User: What surface does this nanobody cover on its target, a glutaredoxin domain-containing protein from Pentapetalae?

Target: MVAESAVVVVGRRGCCMSHVAKRLLQGLGANPAVFEVDDKCEDDVLVELRAAELPVVFVGGRWLGGLDRIMASHITGELTPLLKQAGALWL

Starting nanobody: EVQLVESGGGLVQPGRSLTLSCAASGSIDDTYWMGWYRQAPGKQRELVAAIRRRLPLYADSVKGRFTISRDNAKNSIYLQMNSLRPEDTALYYCARSEETPFLPSYWGQGTQVTVSS

The two are predicted to dock like this:
């Protein structure tokens, strides 16, 4: 598996929620790659990525979930192990 | 299975443009994600742009400067790179993916792009 960015955030252009997801992941020591989607393409991107809404996060190239899932996983302490498993933490 | 061959790299000055090409010897039909990745010396390989059907995705670092496109008649994809910066210097790879552009199954050998005065 060749994953330059073990954590990826796909979000709507200009969306503050994408920045929140990025900052949370950076705070844990990850270096997420961010991909922006134009508003008019959002529905098509959701279909092609098999996601329910933006922003959506991929860890190790696999779908993890949206901001709600990231926040919940952080609160429960599950997020850091997931990031470590994917090689996303460089600490 | 598919073989991918990149071309179009070279040495250019900052602010100039280049077009990269990726020719395939197997299927790269609309059901696959095709993507361009780059790797700078000492850094990890990163996805720059990807396309499936007519739907492109761009890394925020290149949005507005780079354009990915597909020509089914030539079984090829392209990366138009405008307003090049020294930070764009890297070995650029073409890749094919099944489900998402983040886990490629097939890679080309790469073409070098160097942006320097």
């Amino acid at each position: 598996m060749v994953a330059e960015s073990a954590v990826v955030v796909v979000g709507r252009r200009g969306c503050c929620m994408s920045h929140v997801a990025k900052r949370l992941l950076q705070g844990l020591g990850a270096n997420p790659a961010v991909f922006e989607v134009d508003d008019k393409c959002e529905d098509d991107v959701l279909v092609e990525l098999r996601a329910a809404e933006l922003p959506v996060v991929f860890v190790g190239g696999r779908w993890l979930g949206g901001l709600d899932r990231i926040m919940a996983s952080h609160i429960t302490g599950e997020l850091t192990p997931l990031l470590k498993q994917a090689g996303a933490l460089w600490l | 299975e598919v073989q991918l061959v990149e071309s179009g790299g070279g040495l250019v000055q900052p602010g100039r443009s280049l077009t990269l090409s990726c020719a395939a010897s197997g299927s790269i039909d609309d059901t696959y994600w095709m993507g361009w990745y780059r790797q700078a010396p000492g850094k990890q390989r990163e996805l720059v742009a990807a396309i499936r059907r007519r739907l492109p995705l761009y890394a925020d670092s290149v949005k507005g400067r780079f354009t990915i496109s597909r020509d089914n008649a030539k079984n090829s994809i392209y990366l138009q790179m405008n307003s090049l910066r020294p930070e764009d210097t890297a070995l650029y790879y073409c890749a094919r993916s099944e489900e998402t552009p983040f886990l490629p199954s097939y890679w080309g050998q790469g073409t070098q792009v160097t942006v320097s005065s």

Model: It covers a hydrophobic patch on the target's strands, including Val8, Val10, Phe35 and Phe58, and an adjoining helix bearing Val45, Glu48 and Leu49. All structures and binding effects here are computed, with no experimental test. Numbering is sequential along each chain, not by an antibody scheme.

User: I'm considering Arg52→Lys + Arg53→Lys in CDR2, where both arginines form salt bridges with target Glu48. Is binding better or worse?

Model: Better; predicted binding improves, making this the incumbent, the design that further changes build on. Both lysines keep their bridges, and Lys53 also rests against target Glu48. The slimmer cations may fit around that carboxylate more easily.

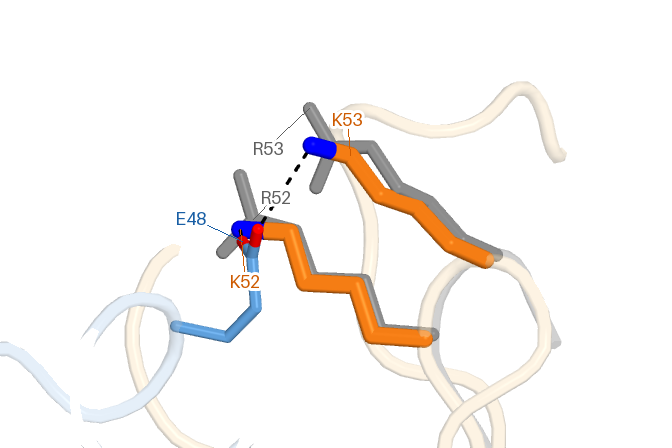
Arg52→Lys + Arg53→Lys beside target Glu48, with old side chains gray, new ones orange and target residues blue. In every panel, a dashed line is a polar contact in that particular model; the text counts only contacts that most of the models share.

User: Could Tyr58→Glu + Thr100→Arg give a tighter hold? In CDR2, Tyr58 shares a backbone hydrogen bond with target Glu36; in CDR3, Thr100 grazes target Phe58 and Gly61.

Model: Yes, a tighter hold is predicted, and both changes carry forward. The pose shifts: Glu58 loses the backbone bond, Arg100 lies against target Gly61 and the like-charged Arg62, and binder Asp60 pairs with target Lys22. The gain could come from either change or the overall repositioning.

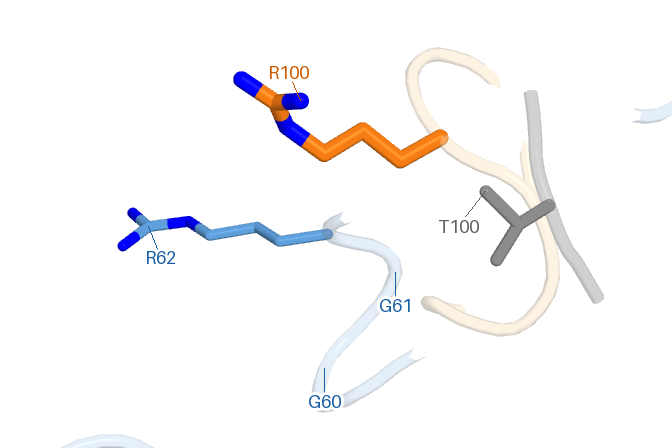
Thr100→Arg near target Gly60, Gly61 and Arg62, with the old binder laid onto the new pose.

User: Is Glu58→Pro + Arg100→Tyr + Leu103→Asp an improvement? Glu58 skims target Val34 and Phe35, Arg100 meets target Gly61 and Arg62, and CDR3's Leu103 touches target Gly60.

Model: No, it's a predicted step backward. Tyr100 contacts target Arg62, Asp103 contacts target Gly61, and Pro58 makes little contact. Binder Asp60 loses its bridge to target Lys22 and sits near target Glu36, so poorer electrostatics may contribute.

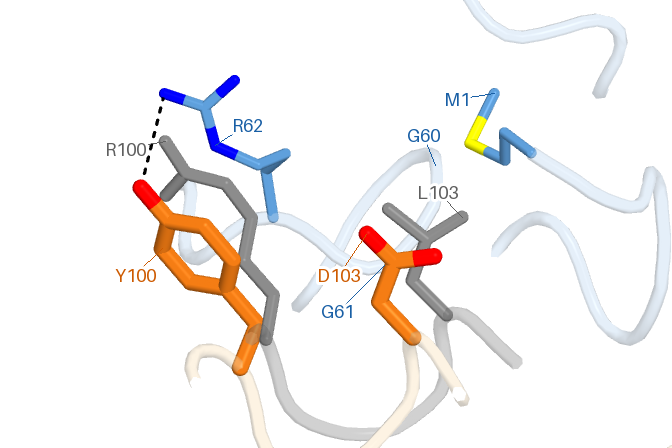
Arg100→Tyr + Leu103→Asp near target Gly60, Gly61 and Arg62.

User: Does Glu58→Tyr + Phe102→Tyr bind better or worse? Glu58 hardly reaches the target, while CDR3's Phe102 nestles against target Val8, Leu49 and Phe58.

Model: Far worse; predicted binding drops, and no reliable pose emerges. Burying a hydroxyl among hydrophobic side chains could be costly, though Tyr58 may share the blame.

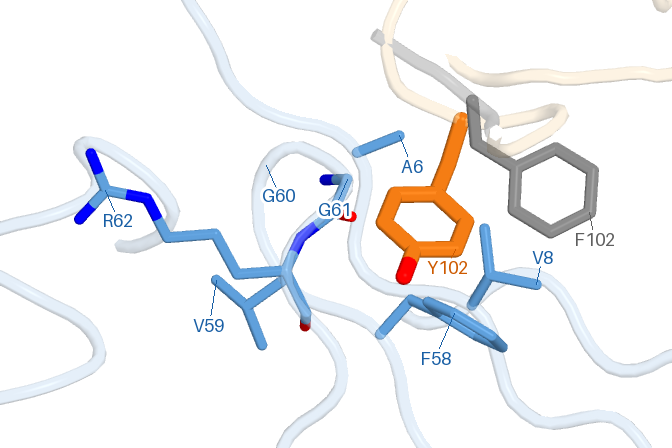
Phe102→Tyr near target Val8 and Phe58, with the variant laid onto the earlier design's pose.

User: Could Leu55→Val + Leu57→Tyr in CDR2 tighten the hold? Leu55 lies along target Asp44, Val45 and Glu48, and Leu57 against target Phe35.

Model: No, the modeled hold is much looser, with no trustworthy placement. Valine may reach the helix poorly, or tyrosine may crowd target Phe35.

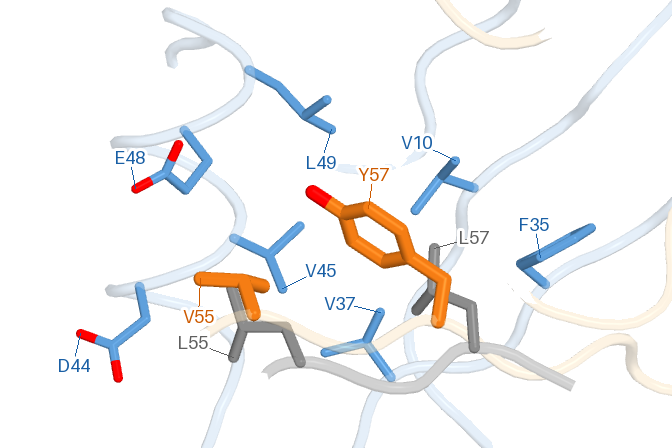
Leu55→Val + Leu57→Tyr near target Phe35, Asp44, Val45 and Glu48.

User: Does Leu57→Met + Arg100→Gln improve on the incumbent? The present residues touch target Phe35 and target Gly61 and Arg62, respectively.

Model: No, it's predicted to be on par, so the incumbent stays. Met57 still meets target Phe35, and Gln100 keeps target Gly61. Losing both packing and repulsion at target Arg62 may be an even trade.

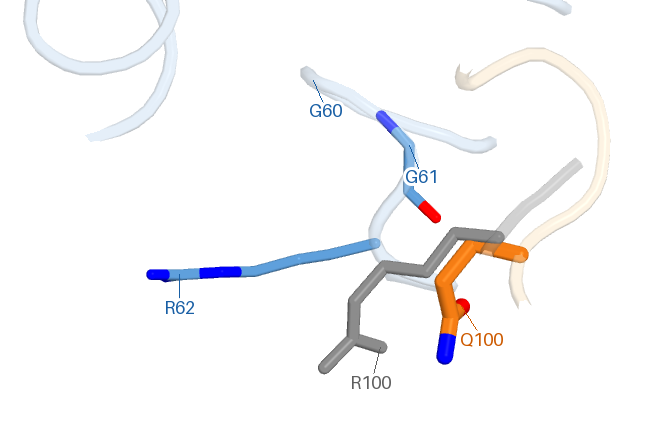
Arg100→Gln beside target Gly60, Gly61 and Arg62.

User: I'm deciding whether to order Pro101→Arg + Phe102→Asn. Both CDR3 residues contact target Leu49 and Phe58, and Phe102 also reaches target Val8. Better or worse?

Model: Worse; computed binding falls steeply, leaving the pose uncertain. Charged and polar side chains are probably poor cover for this greasy patch, and losing proline may also loosen the loop.

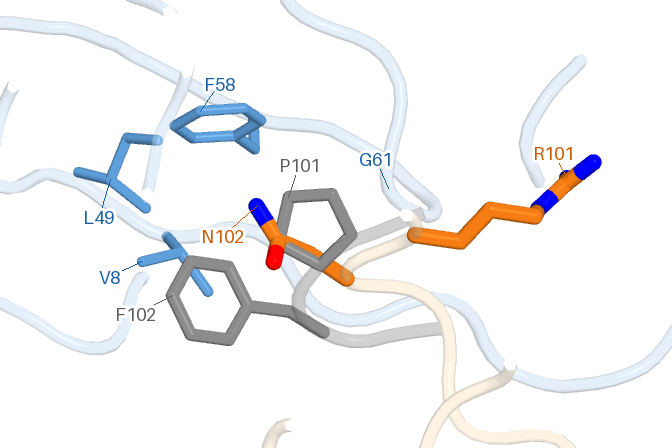
Pro101→Arg + Phe102→Asn near target Val8, Leu49 and Phe58, with the variant laid onto the earlier design's pose.

User: Might Leu57→Ile + Phe102→Thr grip more tightly? Leu57 leans on target Phe35, and Phe102 on target Val8, Leu49 and Phe58.

Model: No, a far looser grip is expected, without a dependable binding geometry. Threonine is much smaller and more polar than phenylalanine, making it the likelier culprit.

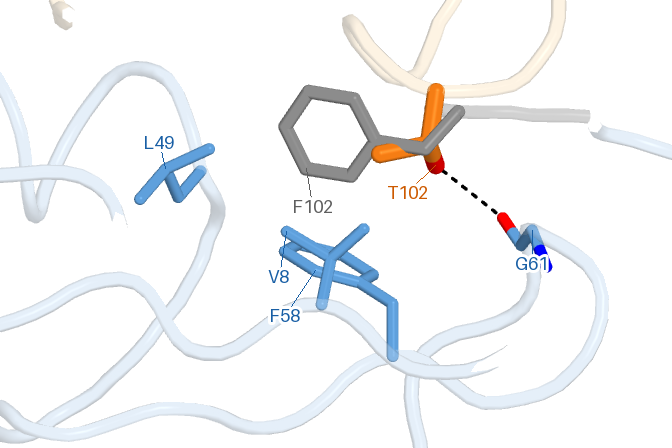
Phe102→Thr beside target Val8, Leu49 and Phe58.

User: Is Lys52→Arg + Phe102→Asn an improvement? Lys52 bridges to target Glu48, and Phe102 covers the patch around target Val8.

Model: No, it's a large step backward in the prediction, and the binder's position is unresolved. Both designs with Asn102 fare badly, suggesting the ring matters, although neither changes it alone.

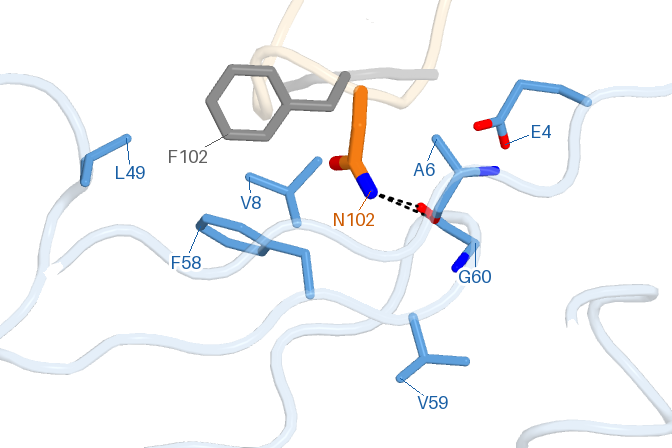
Phe102→Asn beside target Val8, Leu49 and Phe58.

User: Would Lys52→Arg + Lys53→Ser + Glu58→Tyr bind better or worse? Both lysines pair with target Glu48, while Glu58 brushes target Val34 and Phe35.

Model: Much worse by prediction, with no convincing pose. Serine cannot replace a salt bridge, which may matter, but the restored Arg52 and Tyr58 could also contribute.

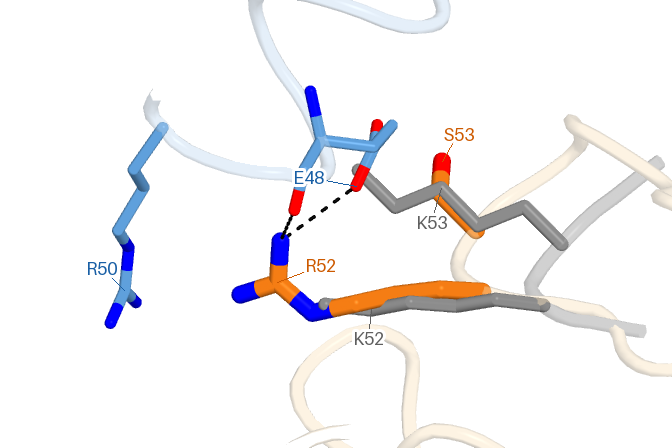
Lys52→Arg + Lys53→Ser near target Glu48 and Arg50.

User: Could Leu57→Ile + Glu58→Ile + Leu103→Gln strengthen the hold? Leu57 contacts target Phe35, Glu58 only grazes that strand, and Leu103 meets target Gly60.

Model: Yes, the predicted hold is tighter, and this becomes the incumbent. Ile57 reaches target Val10 as well as Phe35, Ile58 regains the backbone hydrogen bond with target Glu36, and Gln103 stays against target Gly60. Binder Phe102 also picks up target Val10, though the bridge to target Lys22 goes. Isoleucine favors an extended backbone, which may help CDR2 pair with the target's strand.

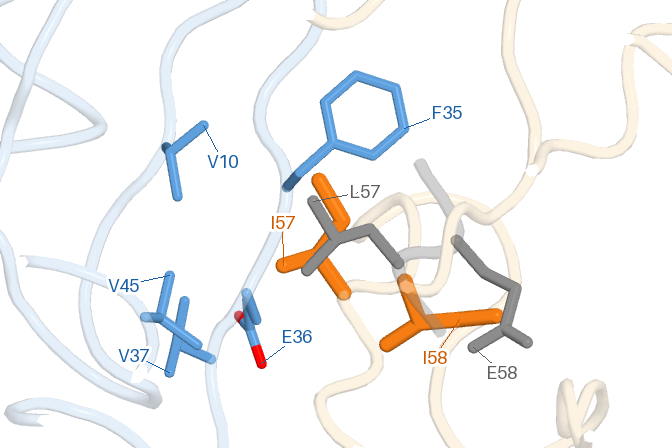
Leu57→Ile + Glu58→Ile beside target Val10, Phe35 and Glu36.

User: Is Ala59→Val + Arg100→Gln + Phe102→Ile an improvement? CDR2's Ala59 touches target Phe35, Arg100 lies along target Gly60 to Arg62, and Phe102 covers target Val8, Val10 and Leu49.

Model: No, it's a major predicted setback, with no credible pose. Gln100 is tolerated in an earlier design, so crowding by Val59 or loss of the flat ring at 102 seems more likely responsible.

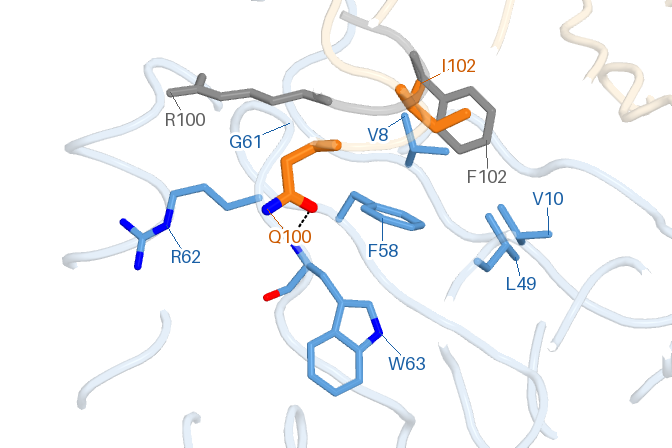
Arg100→Gln + Phe102→Ile near target Val8, Val10, Leu49 and Arg62.

User: Is binding better or worse with Leu55→Val + Ala59→Thr? Leu55 now rests on target Cys41, Asp44 and Val45, and Ala59 on target Phe35.

Model: Worse; predicted binding drops sharply. Val55 trades target Cys41 for Glu48, Thr59 keeps target Phe35, and binder Lys63 loses its salt bridge to target Glu36. The branched replacements may seat CDR2 less well, though contacts are also gained elsewhere.

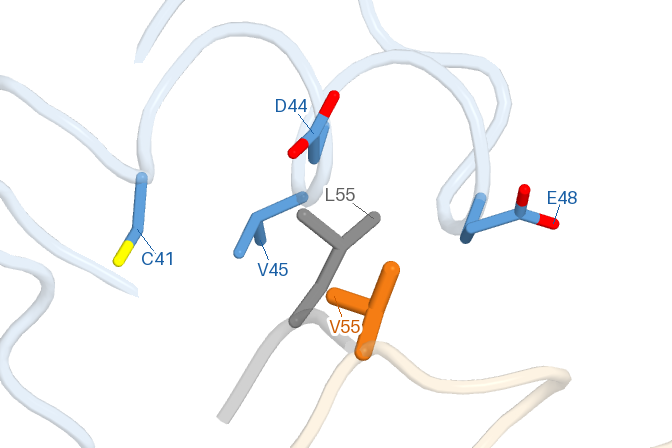
Leu55→Val beside target Cys41, Asp44, Val45 and Glu48.

User: Could Leu55→Val + Ile58→Pro hold more tightly? Leu55 sits on the target's helix, and Ile58 bonds to the backbone of target Glu36.

Model: No, the computed hold is far looser, and the placement is unreliable. Proline lacks an amide hydrogen and restricts the backbone, so it may disrupt strand pairing, on top of any cost from Val55.

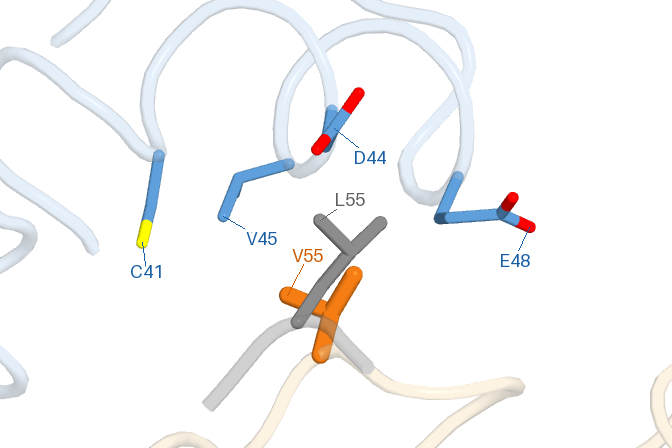
Leu55→Val with target Cys41, Asp44, Val45 and Glu48.

User: Does Lys52→Arg + Ile58→Tyr improve on the incumbent? Lys52 pairs with target Glu48, and Ile58 with the backbone of target Glu36.

Model: No, it's predicted to be a big step backward. Yet both interactions survive, and little else changes: binder Asp60 loses packing against target Val34, while binder Phe102 gains target Phe58. The contacts don't explain so large a drop.

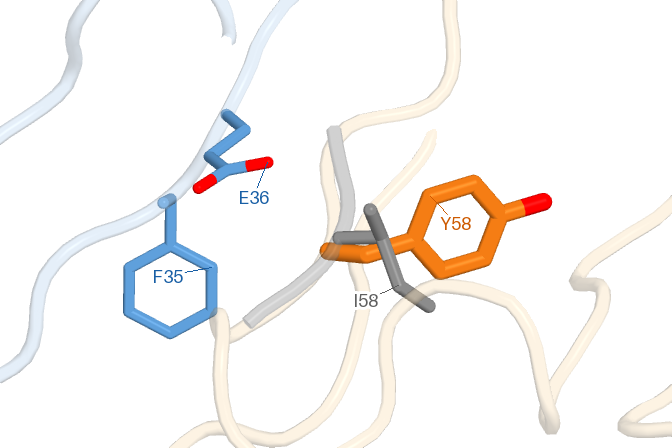
Ile58→Tyr beside target Phe35 and Glu36.

User: I'm weighing Leu55→Val + Phe102→Trp. Leu55 touches target Cys41, Asp44 and Val45; Phe102 touches target Val8, Val10 and Leu49. Better or worse?

Model: Worse; expected binding drops. Trp102 keeps those partners and adds target Phe58, while Val55 loses target Cys41. The decline is milder than in other designs replacing Phe102, suggesting that a large hydrophobic ring fits here, and valine may account for some of it.

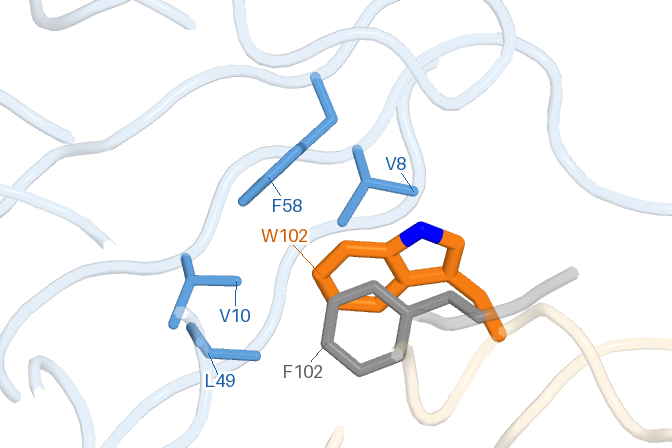
Phe102→Trp beside target Val8, Val10, Leu49 and Phe58.

User: Could Ile57→Leu + Ala59→Glu tighten the hold? Both present residues contact target Phe35, and Ile57 also reaches target Val10.

Model: No, a looser hold is predicted. Glu59 adds contact with target Ala33 and a hydrogen bond to target Val34's backbone, but Leu57 misses target Val10, and binder Ile58 loses its backbone bond. Disturbed strand pairing may outweigh the gains.

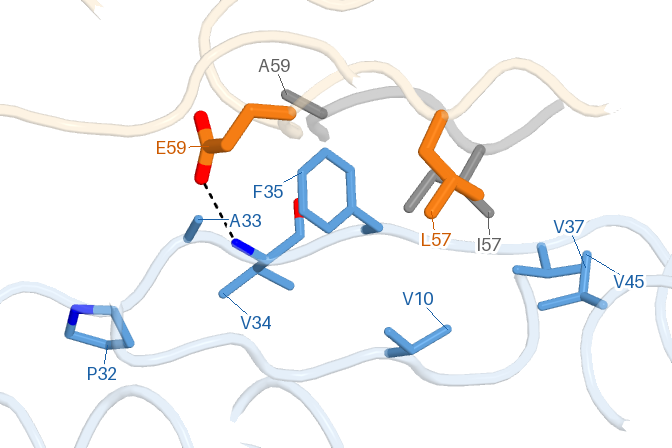
Ile57→Leu + Ala59→Glu near target Val10, Ala33, Val34 and Phe35.

User: Which design comes out best overall?

Model: The one carrying Arg52→Lys + Arg53→Lys + Leu57→Ile + Tyr58→Ile + Thr100→Arg + Leu103→Gln. It is predicted to bind far better than the start, with moderate confidence in its interface.

Final nanobody: EVQLVESGGGLVQPGRSLTLSCAASGSIDDTYWMGWYRQAPGKQRELVAAIKKRLPIIADSVKGRFTISRDNAKNSIYLQMNSLRPEDTALYYCARSEERPFQPSYWGQGTQVTVSS

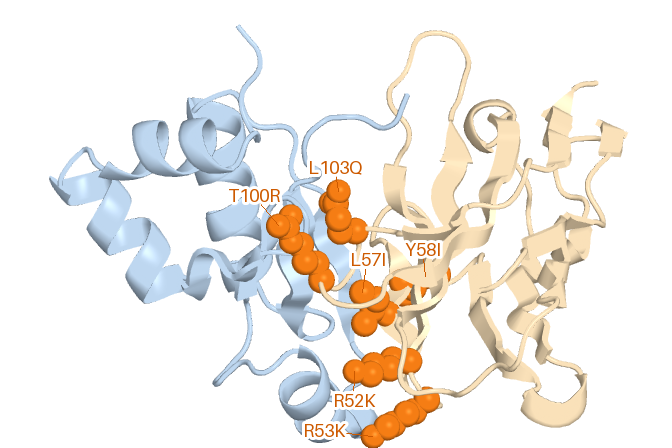
The whole final complex, target pale blue and binder pale orange, with side chains that differ from the start as orange spheres.

User: What does this target want from a binder?

Model: The predictions favor hydrophobic cover from binder Pro101 and Phe102 over target Val8, Val10, Leu49 and Phe58. Along the helix, they favor binder Leu55, with lysines at 52 and 53 pairing with target Glu48. Along the strand, they favor binder Ile57 and a small Ala59 against target Phe35, backbone bonds from binder Ile58 and Asp60, and a salt bridge from binder Lys63 to target Glu36. Binder positions 100 and 103 appear more permissive, each accepting glutamine.

They disfavor designs with polar or nonaromatic replacements for binder Phe102, valine at 55, larger residues at 59, proline or tyrosine at 58, or arginine at 52. Because every design combines changes, these single-position preferences remain inferences.